The surface in question belongs to a Sel1 repeat from Enterobacteriaceae: a helical face rich in aromatic and aliphatic side chains, bordered by a loop that mixes hydrophobic and acidic residues. The binder was a helical miniprotein of 84 residues, initially without a reliable placement on the target. All structures and binding effects described here were computed, not measured.

Target sequence: MTIRRPGISNRSSAISRTGYSEYWAGMLFLNGEQGFIEKNKQKALHWLNLSCTEGFDTGCEEFDKLTNG

Starting binder: EELLISEEDIIAILVEAFDELSGYFKKFKKPSKIKEMRKIAESIIKDHIKENIGPDIDPENEKEIIKRVAKIIVKGIEALIKEQ

The predicted pose of the binder on its target:
């Protein structure tokens, strides 16, 4: 099952310019949610990188922690 | 057919609802409205499920998904507000 990015309103893109939502998505994959979201470091890195490129410094810091170790 | 929602669907719902709610509450700055935030989150999530997965999802499964996703979103927004 693939998630589509349909032409949902510009609102989500405009609001995510600070990268907050991508950061929390990354942290969800990092910590997991029992029976709901399985821990996945690669997916966590993906979302944290997006957060970082959107300009949210906390996303960059977490990405660096996971890659530097 | 236990769960019709994938991890990717869950994350898409979380990201979109989180963005919408964070903008909403930043604008109003009402941290004492956490329970109201949860109700709004549940409504947003229900709409996303309906649009992206369809209305035929098992009602009890849908209710559990909405409840758990809304809880996650509210916790994330609470943390965001505290960092402000």
């Amino acid at each position: 099952m693939t998630i589509r990015r349909p032409g949902i309103s510009n609102r989500s893109s405009a609001i995510s310019r600070t990268g907050y939502s991508e950061y929390w998505a990354g942290m969800l994959f990092l910590n997991g949610e029992q029976g709901f979201i399985e821990k996945n470091k690669q997916k966590a890195l993906h979302w944290l990188n997006l957060s970082c490129t959107e300009g949210f410094d906390t996303g960059c810091e977490e990405f660096d922690k996971l890659t530097n170790g | 057919e236990e769960l019709l929602i994938s991890e990717e669907d869950i994350i898409a719902i979380l990201v979109e609802a989180f963005d919408e709610l964070s903008g909403y509450f930043k604008k109003f700055k009402k941290p004492s409205k956490i329970k109201e935030m949860r109700k709004i989150a549940e409504s947003i999530i229900k709409d996303h499920i309906k649009e992206n997965i369809g209305p035929d999802i098992d009602p009890e499964n849908e209710k559990e998904i909405i409840k758990r996703v809304a809880k996650i979103i509210v916790k994330g927004i609470e943390a965001l507000i505290k960092e402000q």

## Mutant 1: I10K

Taken alone, I10K was predicted to bind far more tightly than the starting design, and it became the current lead. The new lysine in helix 1 hydrogen-bonded to the backbone of target F36 and lay against F36 and I37. Lysine plausibly suits this loop because its methylenes can cover hydrophobic side chains while its amine reaches the backbone. The isoleucine had no trustworthy contacts for comparison.

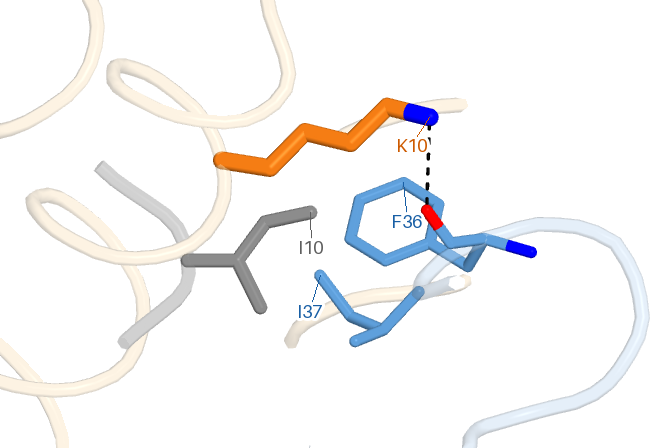
I10K beside target F36 and I37, with the old side chain gray, the new one orange and target residues blue. These views use one predicted model apiece and draw its polar contacts as dashes; the text goes by what most predictions agree on, which may be fewer bonds.

## Mutant 2: E7D+L80A

Grafting E7D+L80A onto the lead improved its predicted grip, and both substitutions were kept. The shorter D7 retained target F29 and a hydrogen bond to the E38 backbone, and added I37, despite lying near the negative charge of E38. As the binder shifted, its E8 took over the salt bridge to target K43, its I11 reached target L28, and its L14 lost hydrophobic contacts. In helix 3, A80 met target Y20 as leucine had. Neither substitution can be credited separately.

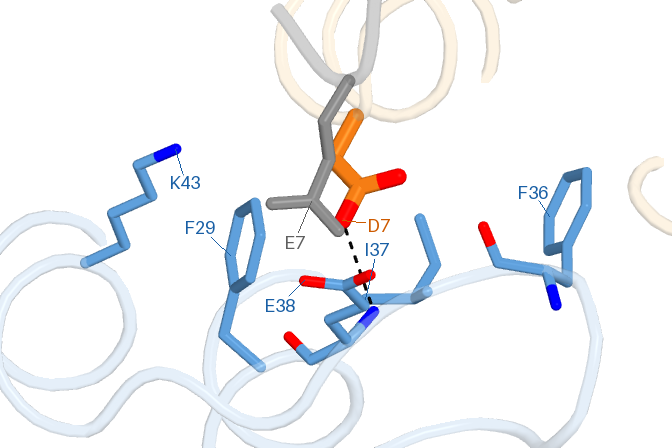
E7D with target F29, I37, E38 and K43.

## Mutant 3: I72V

Applied to the lead, I72V strongly disfavored predicted binding and was dropped. This helix 3 position still touched target W24 and L28, and added E33. However, the binder moved, breaking its D7 hydrogen bond and the salt bridge from its R68 to target E33. Isoleucine's extra carbon may help seat the helix so that these polar contacts can form.

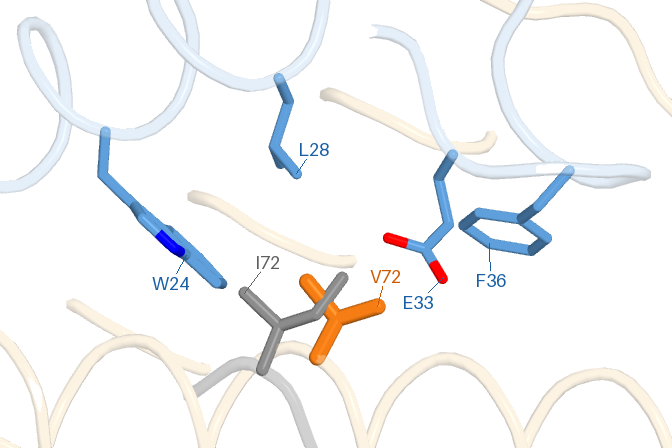
I72V among target W24, L28, E33 and F36.

## Mutant 4: E2L

Once E2L was introduced, the modelled binder held the target much more loosely, so the lead stood. Neither residue made a lasting target contact from this loop position. The binder shifted, losing the packing of its E8 against target K43 and the backbone hydrogen bond from its G76 to target Y20. The local contacts do not explain why.

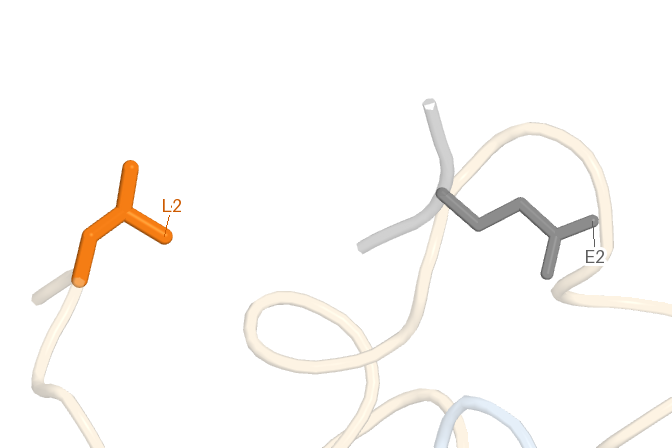
E2L, with the old binder laid onto the new pose and no target residue near enough to draw.

## Mutant 5: K10V+E20T

With K10V+E20T, the binder ranked far below the lead in predicted binding, and the pair was discarded. Valine cannot supply lysine's hydrogen bond to the target F36 backbone, and it only grazed target L28 and I37. Binder D7 also lost its hydrogen bond. Position 20 had no steady contact either way, making the loss of K10 the likelier cause, though it was not isolated.

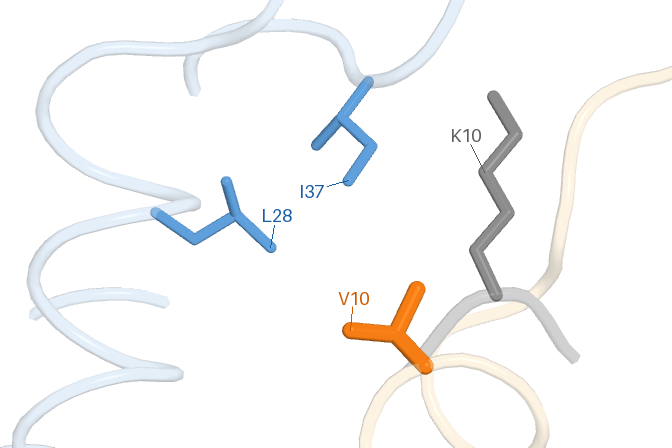
K10V near target L28 and I37, with the old binder laid onto the new pose.

## Mutant 6: E8D+I81L+K82A

For E8D+I81L+K82A, computed binding improved, and all three passed into the current lead. D8 kept both the packing and the salt bridge with target K43, while binder positions 81 and 82 in helix 3 stayed off the interface. A shorter acid might pair with lysine at a lower cost in flexibility, or the other substitutions might benefit the helix. The unchanged contacts cannot settle this.

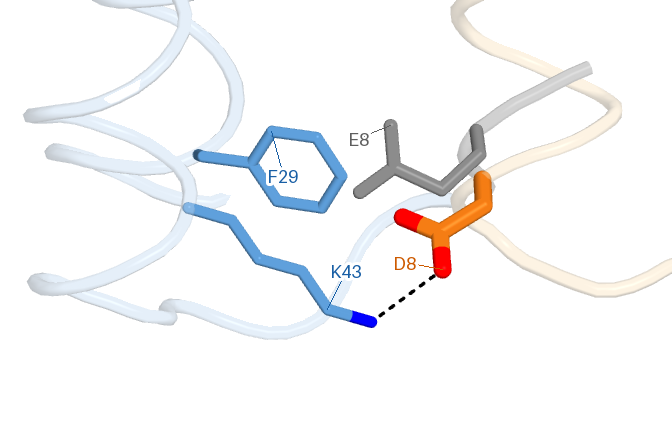
E8D beside target F29 and K43.

## Mutant 7: D9S+D19N

The D9S+D19N mutant was predicted to bind far less tightly than the lead and was set aside. N19 preserved the hydrogen bond to target S21 and removed a like-charge approach to target E22, which looks helpful on paper. Yet binder K75 slipped off target W24, and G76 lost its bond to target Y20. Position 9 had no persistent contact before or after, so the cause remained unclear.

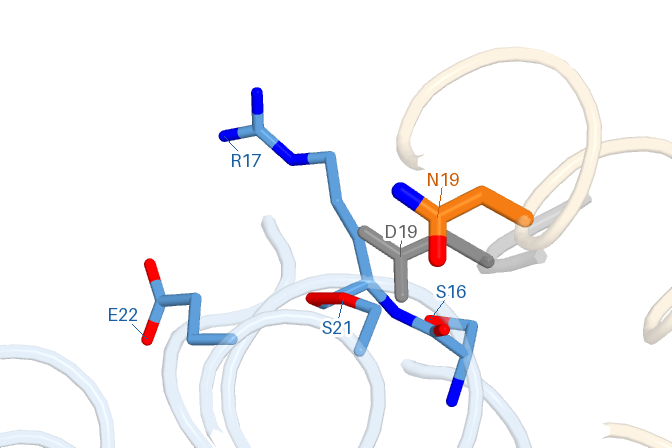
D19N with target S16, R17, S21 and E22.

## Mutant 8: I77F

Grafting I77F onto the lead left its predicted grip about the same, and it was not retained. Neither side chain engaged the target from this helix 3 position, so the added ring apparently had little to offer, although binder V15 picked up target E22.

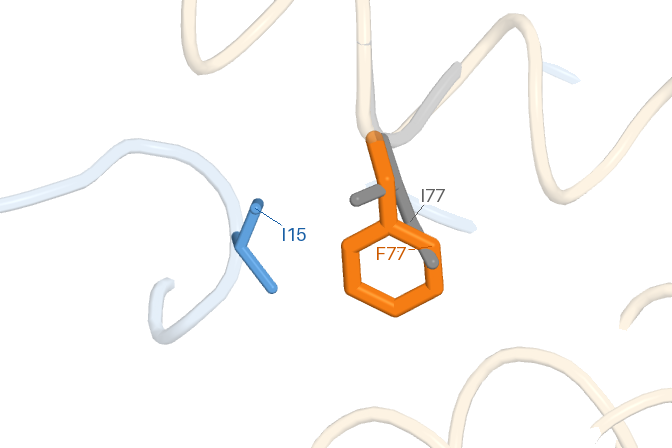
I77F near target I15, with the old binder laid onto the new pose.

## Mutant 9: D7E+S22R+G76H

Applied together, D7E+S22R+G76H strongly disfavored modelled binding, leaving the lead unchanged. E7 kept target F29 and the E38 backbone bond but lost I37, and R22 merely brushed target I15 and Y20. H76 hydrogen-bonded to target Y20, as glycine's backbone had, and added W24. Meanwhile, binder I11 and V15 both left target W47. The larger side chains may have displaced helix 1, though their effects cannot be separated.

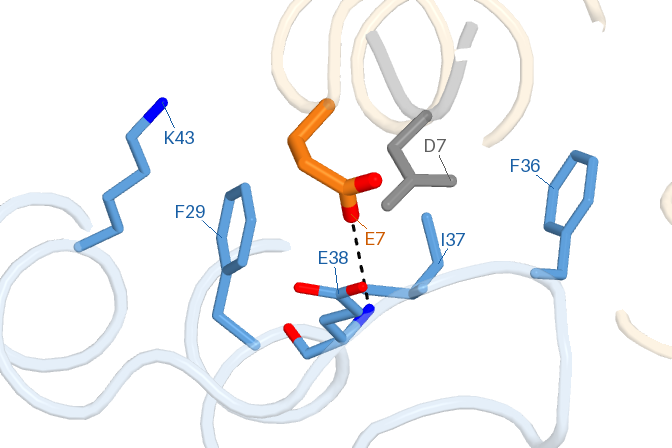
D7E with target F29, I37 and E38.

## Mutant 10: I11L+E16D+R68L

Once I11L+E16D+R68L was introduced, predicted binding fell steeply, and the mutant was rejected. It could no longer be placed reliably. In the lead, I11 nestled among target A25, L28, F29, I37 and W47, while R68 paired with target E33, bonded to the Q34 backbone and rested on F36. Binder E16 had no steady partner. Reshaping the hydrophobic anchor or removing arginine's polar head could each account for the loss.

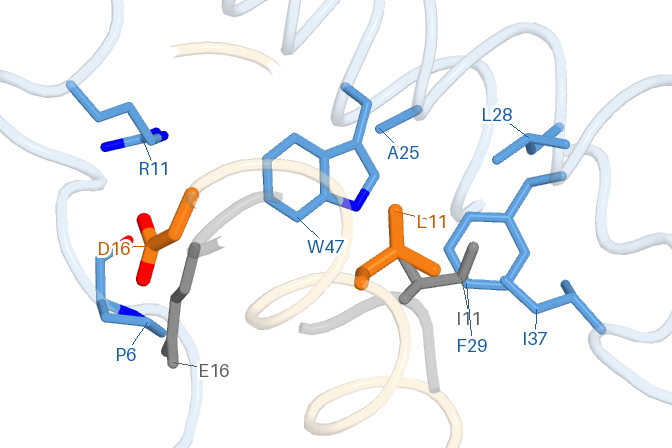
I11L and E16D with target residues including A25, L28, F29, I37 and W47.

## Mutant 11: D7W

With D7W, the binder ranked far below the lead in expected affinity, so aspartate stayed. No dependable binding arrangement emerged. D7 had fitted against target F29 and I37 while bonding to the E38 backbone, and an indole is probably too bulky for that arrangement.

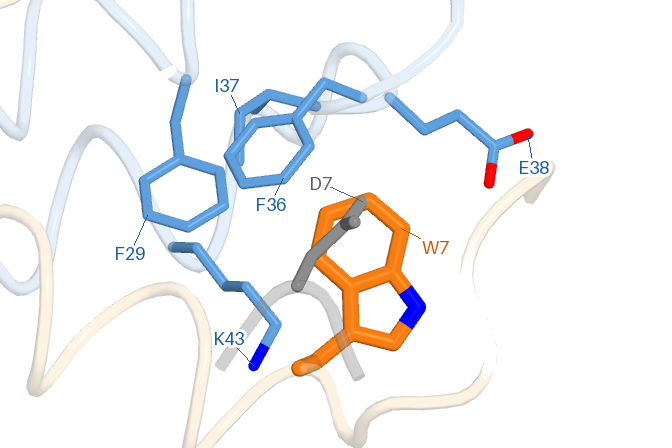
D7W with target F29, F36, I37 and E38.

## Mutant 12: D19N+I72V

For D19N+I72V, computed binding deteriorated sharply, and neither substitution was kept. N19 again held target S21, but V72 retained only target L28, losing W24 and F36. Binder R68 lost its salt bridge, and K75 left target W24. Since I72V alone had hurt an earlier lead, reduced packing at 72 probably contributed.

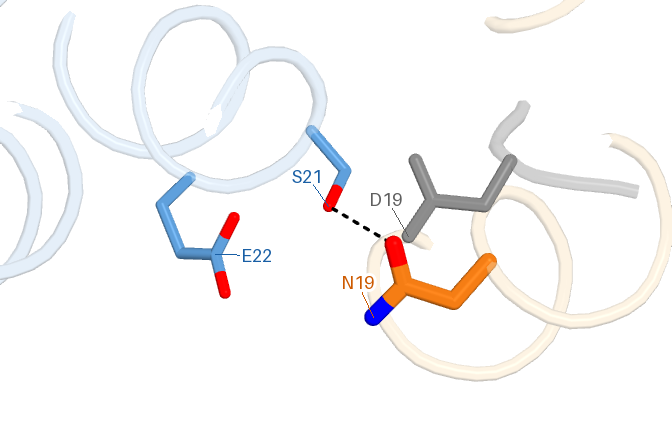
D19N beside target S21 and E22.

## Mutant 13: A12I

Taken alone, A12I was predicted to bind about as tightly as the lead, which remained in place. Alanine made no stable contact from helix 1, and isoleucine only skimmed target W47, presumably burying too little surface to matter.

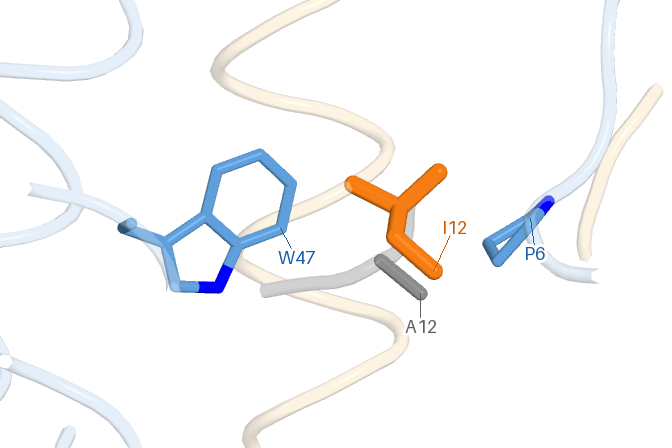
A12I near target P6 and W47.

## Mutant 14: D7N+I11V+N52L

Grafting D7N+I11V+N52L onto the lead greatly loosened its predicted grip, and the set was dropped. N7 kept aspartate's packing and hydrogen bond without the charge near target E38. The smaller V11 lost target L28, while position 52 in helix 2 remained uninvolved. As the binder shifted, its V15 left target S21 and its K75 left target W24. Any benefit from neutralizing D7 was outweighed, perhaps by poorer filling at 11.

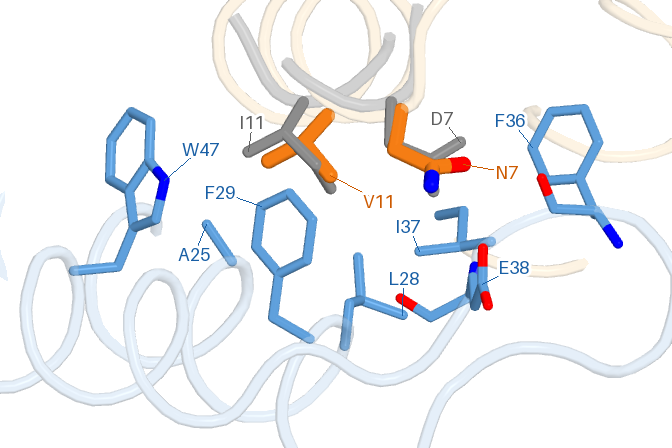
I11V and D7N with target A25, L28, F29, I37, E38 and W47.

## Mutant 15: D7H+R68Y

Applied to the lead, D7H+R68Y heavily disfavored predicted binding and was not carried forward. The binder's placement became uncertain. Both original residues had fastened onto the target loop, D7 at E38 and R68 at E33, Q34 and F36. Aromatic rings probably could not reproduce that geometry, although either substitution might have been enough.

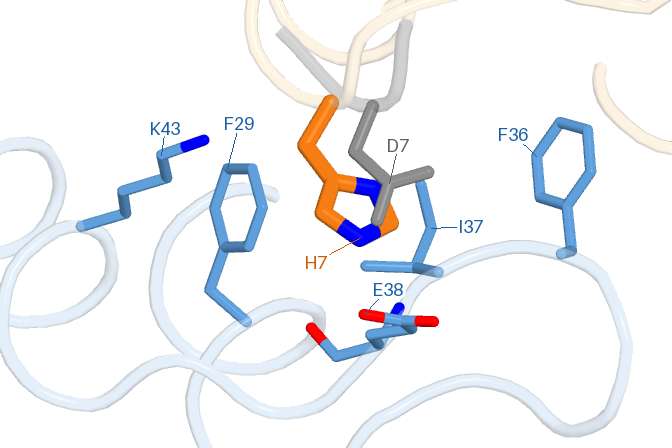
D7H near target F29, I37 and E38, with the mutant laid onto the earlier design's pose.

## Mutant 16: E51M

Once E51M was introduced, the modelled binder held the target much as before, and the lead was unchanged. Glutamate in helix 2 had made only glancing contact with target R5, and methionine made none that lasted, suggesting that this charge pairing contributed little.

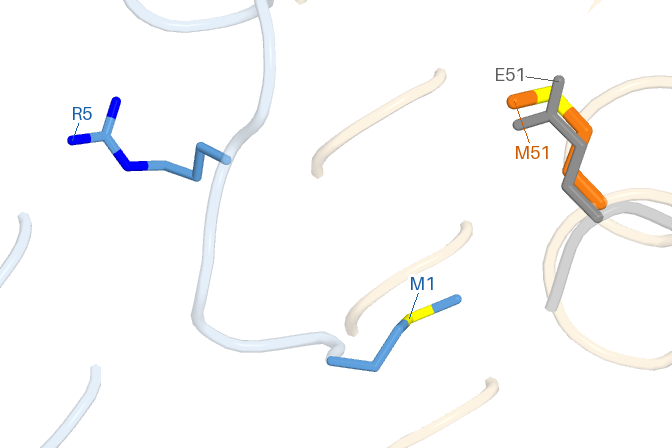
E51M near target M1 and R5.

## Mutant 17: D7Y

With D7Y, the binder ranked far below the lead in predicted binding, and tyrosine was rejected. It preserved the contacts with target F29, I37 and the E38 backbone, and even reached K43. But binder D8 stopped packing against K43, and I11 lost target A25 and L28. Accommodating the ring seems to have cost the neighboring anchor its fit.

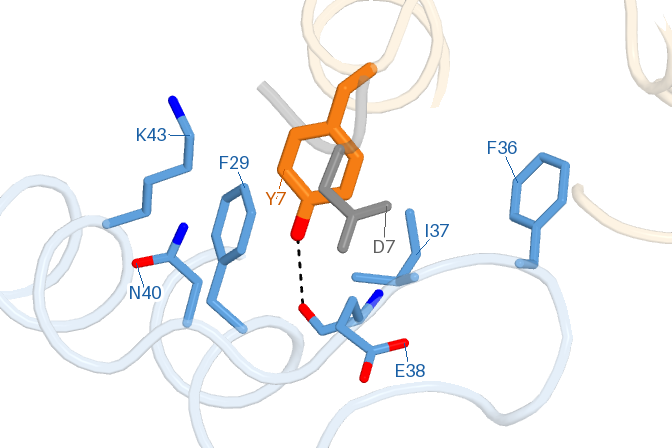
D7Y with target F29, I37, E38 and K43.

## What the target wants

The best design overall was mutant 6, carrying E7D+E8D+I10K+L80A+I81L+K82A. It had a confidently modelled interface and was predicted to bind far better than the start.

Final binder: EELLISDDDKIAILVEAFDELSGYFKKFKKPSKIKEMRKIAESIIKDHIKENIGPDIDPENEKEIIKRVAKIIVKGIEAALAEQ

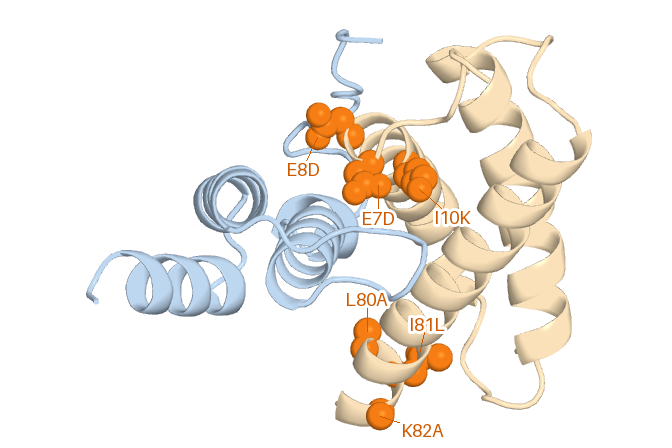
The final complex, with the target pale blue, the binder pale orange and side chains that differ from the start as orange spheres.

The predictions favor a closely fitted hydrophobic center supplied by binder helices 1 and 3. I11 sat among target A25, L28, F29, I37 and W47, and I72 covered target W24, L28 and F36. Isoleucine was preferred to valine at 72, while the case for it at 11 rests on combined substitutions. Around these, binder V15 met target W47, F18 met Y20 and W24, V69 met F36, and K75 met W24. The binder's small G76 and A80 lay against target Y20.

At the rim, they favor polar side chains of suitable reach: lysine at 10 for the target F36 backbone, the clearest single gain; a compact aspartate at 7 for the E38 backbone; an acid at 8 for K43; and arginine at 68 for E33 and Q34.

They argue against aromatics at 7 and against trimming the hydrophobic anchors. Mutants that neutralized binder D7 or D19 all fared worse in the models despite removing a like-charge pairing, and hydrophobic substitutions at peripheral positions 12, 51 and 77 brought no clear gain. Even a position away from the interface could matter, as E2L showed, so a substitution is best judged by whether the whole interface stays seated.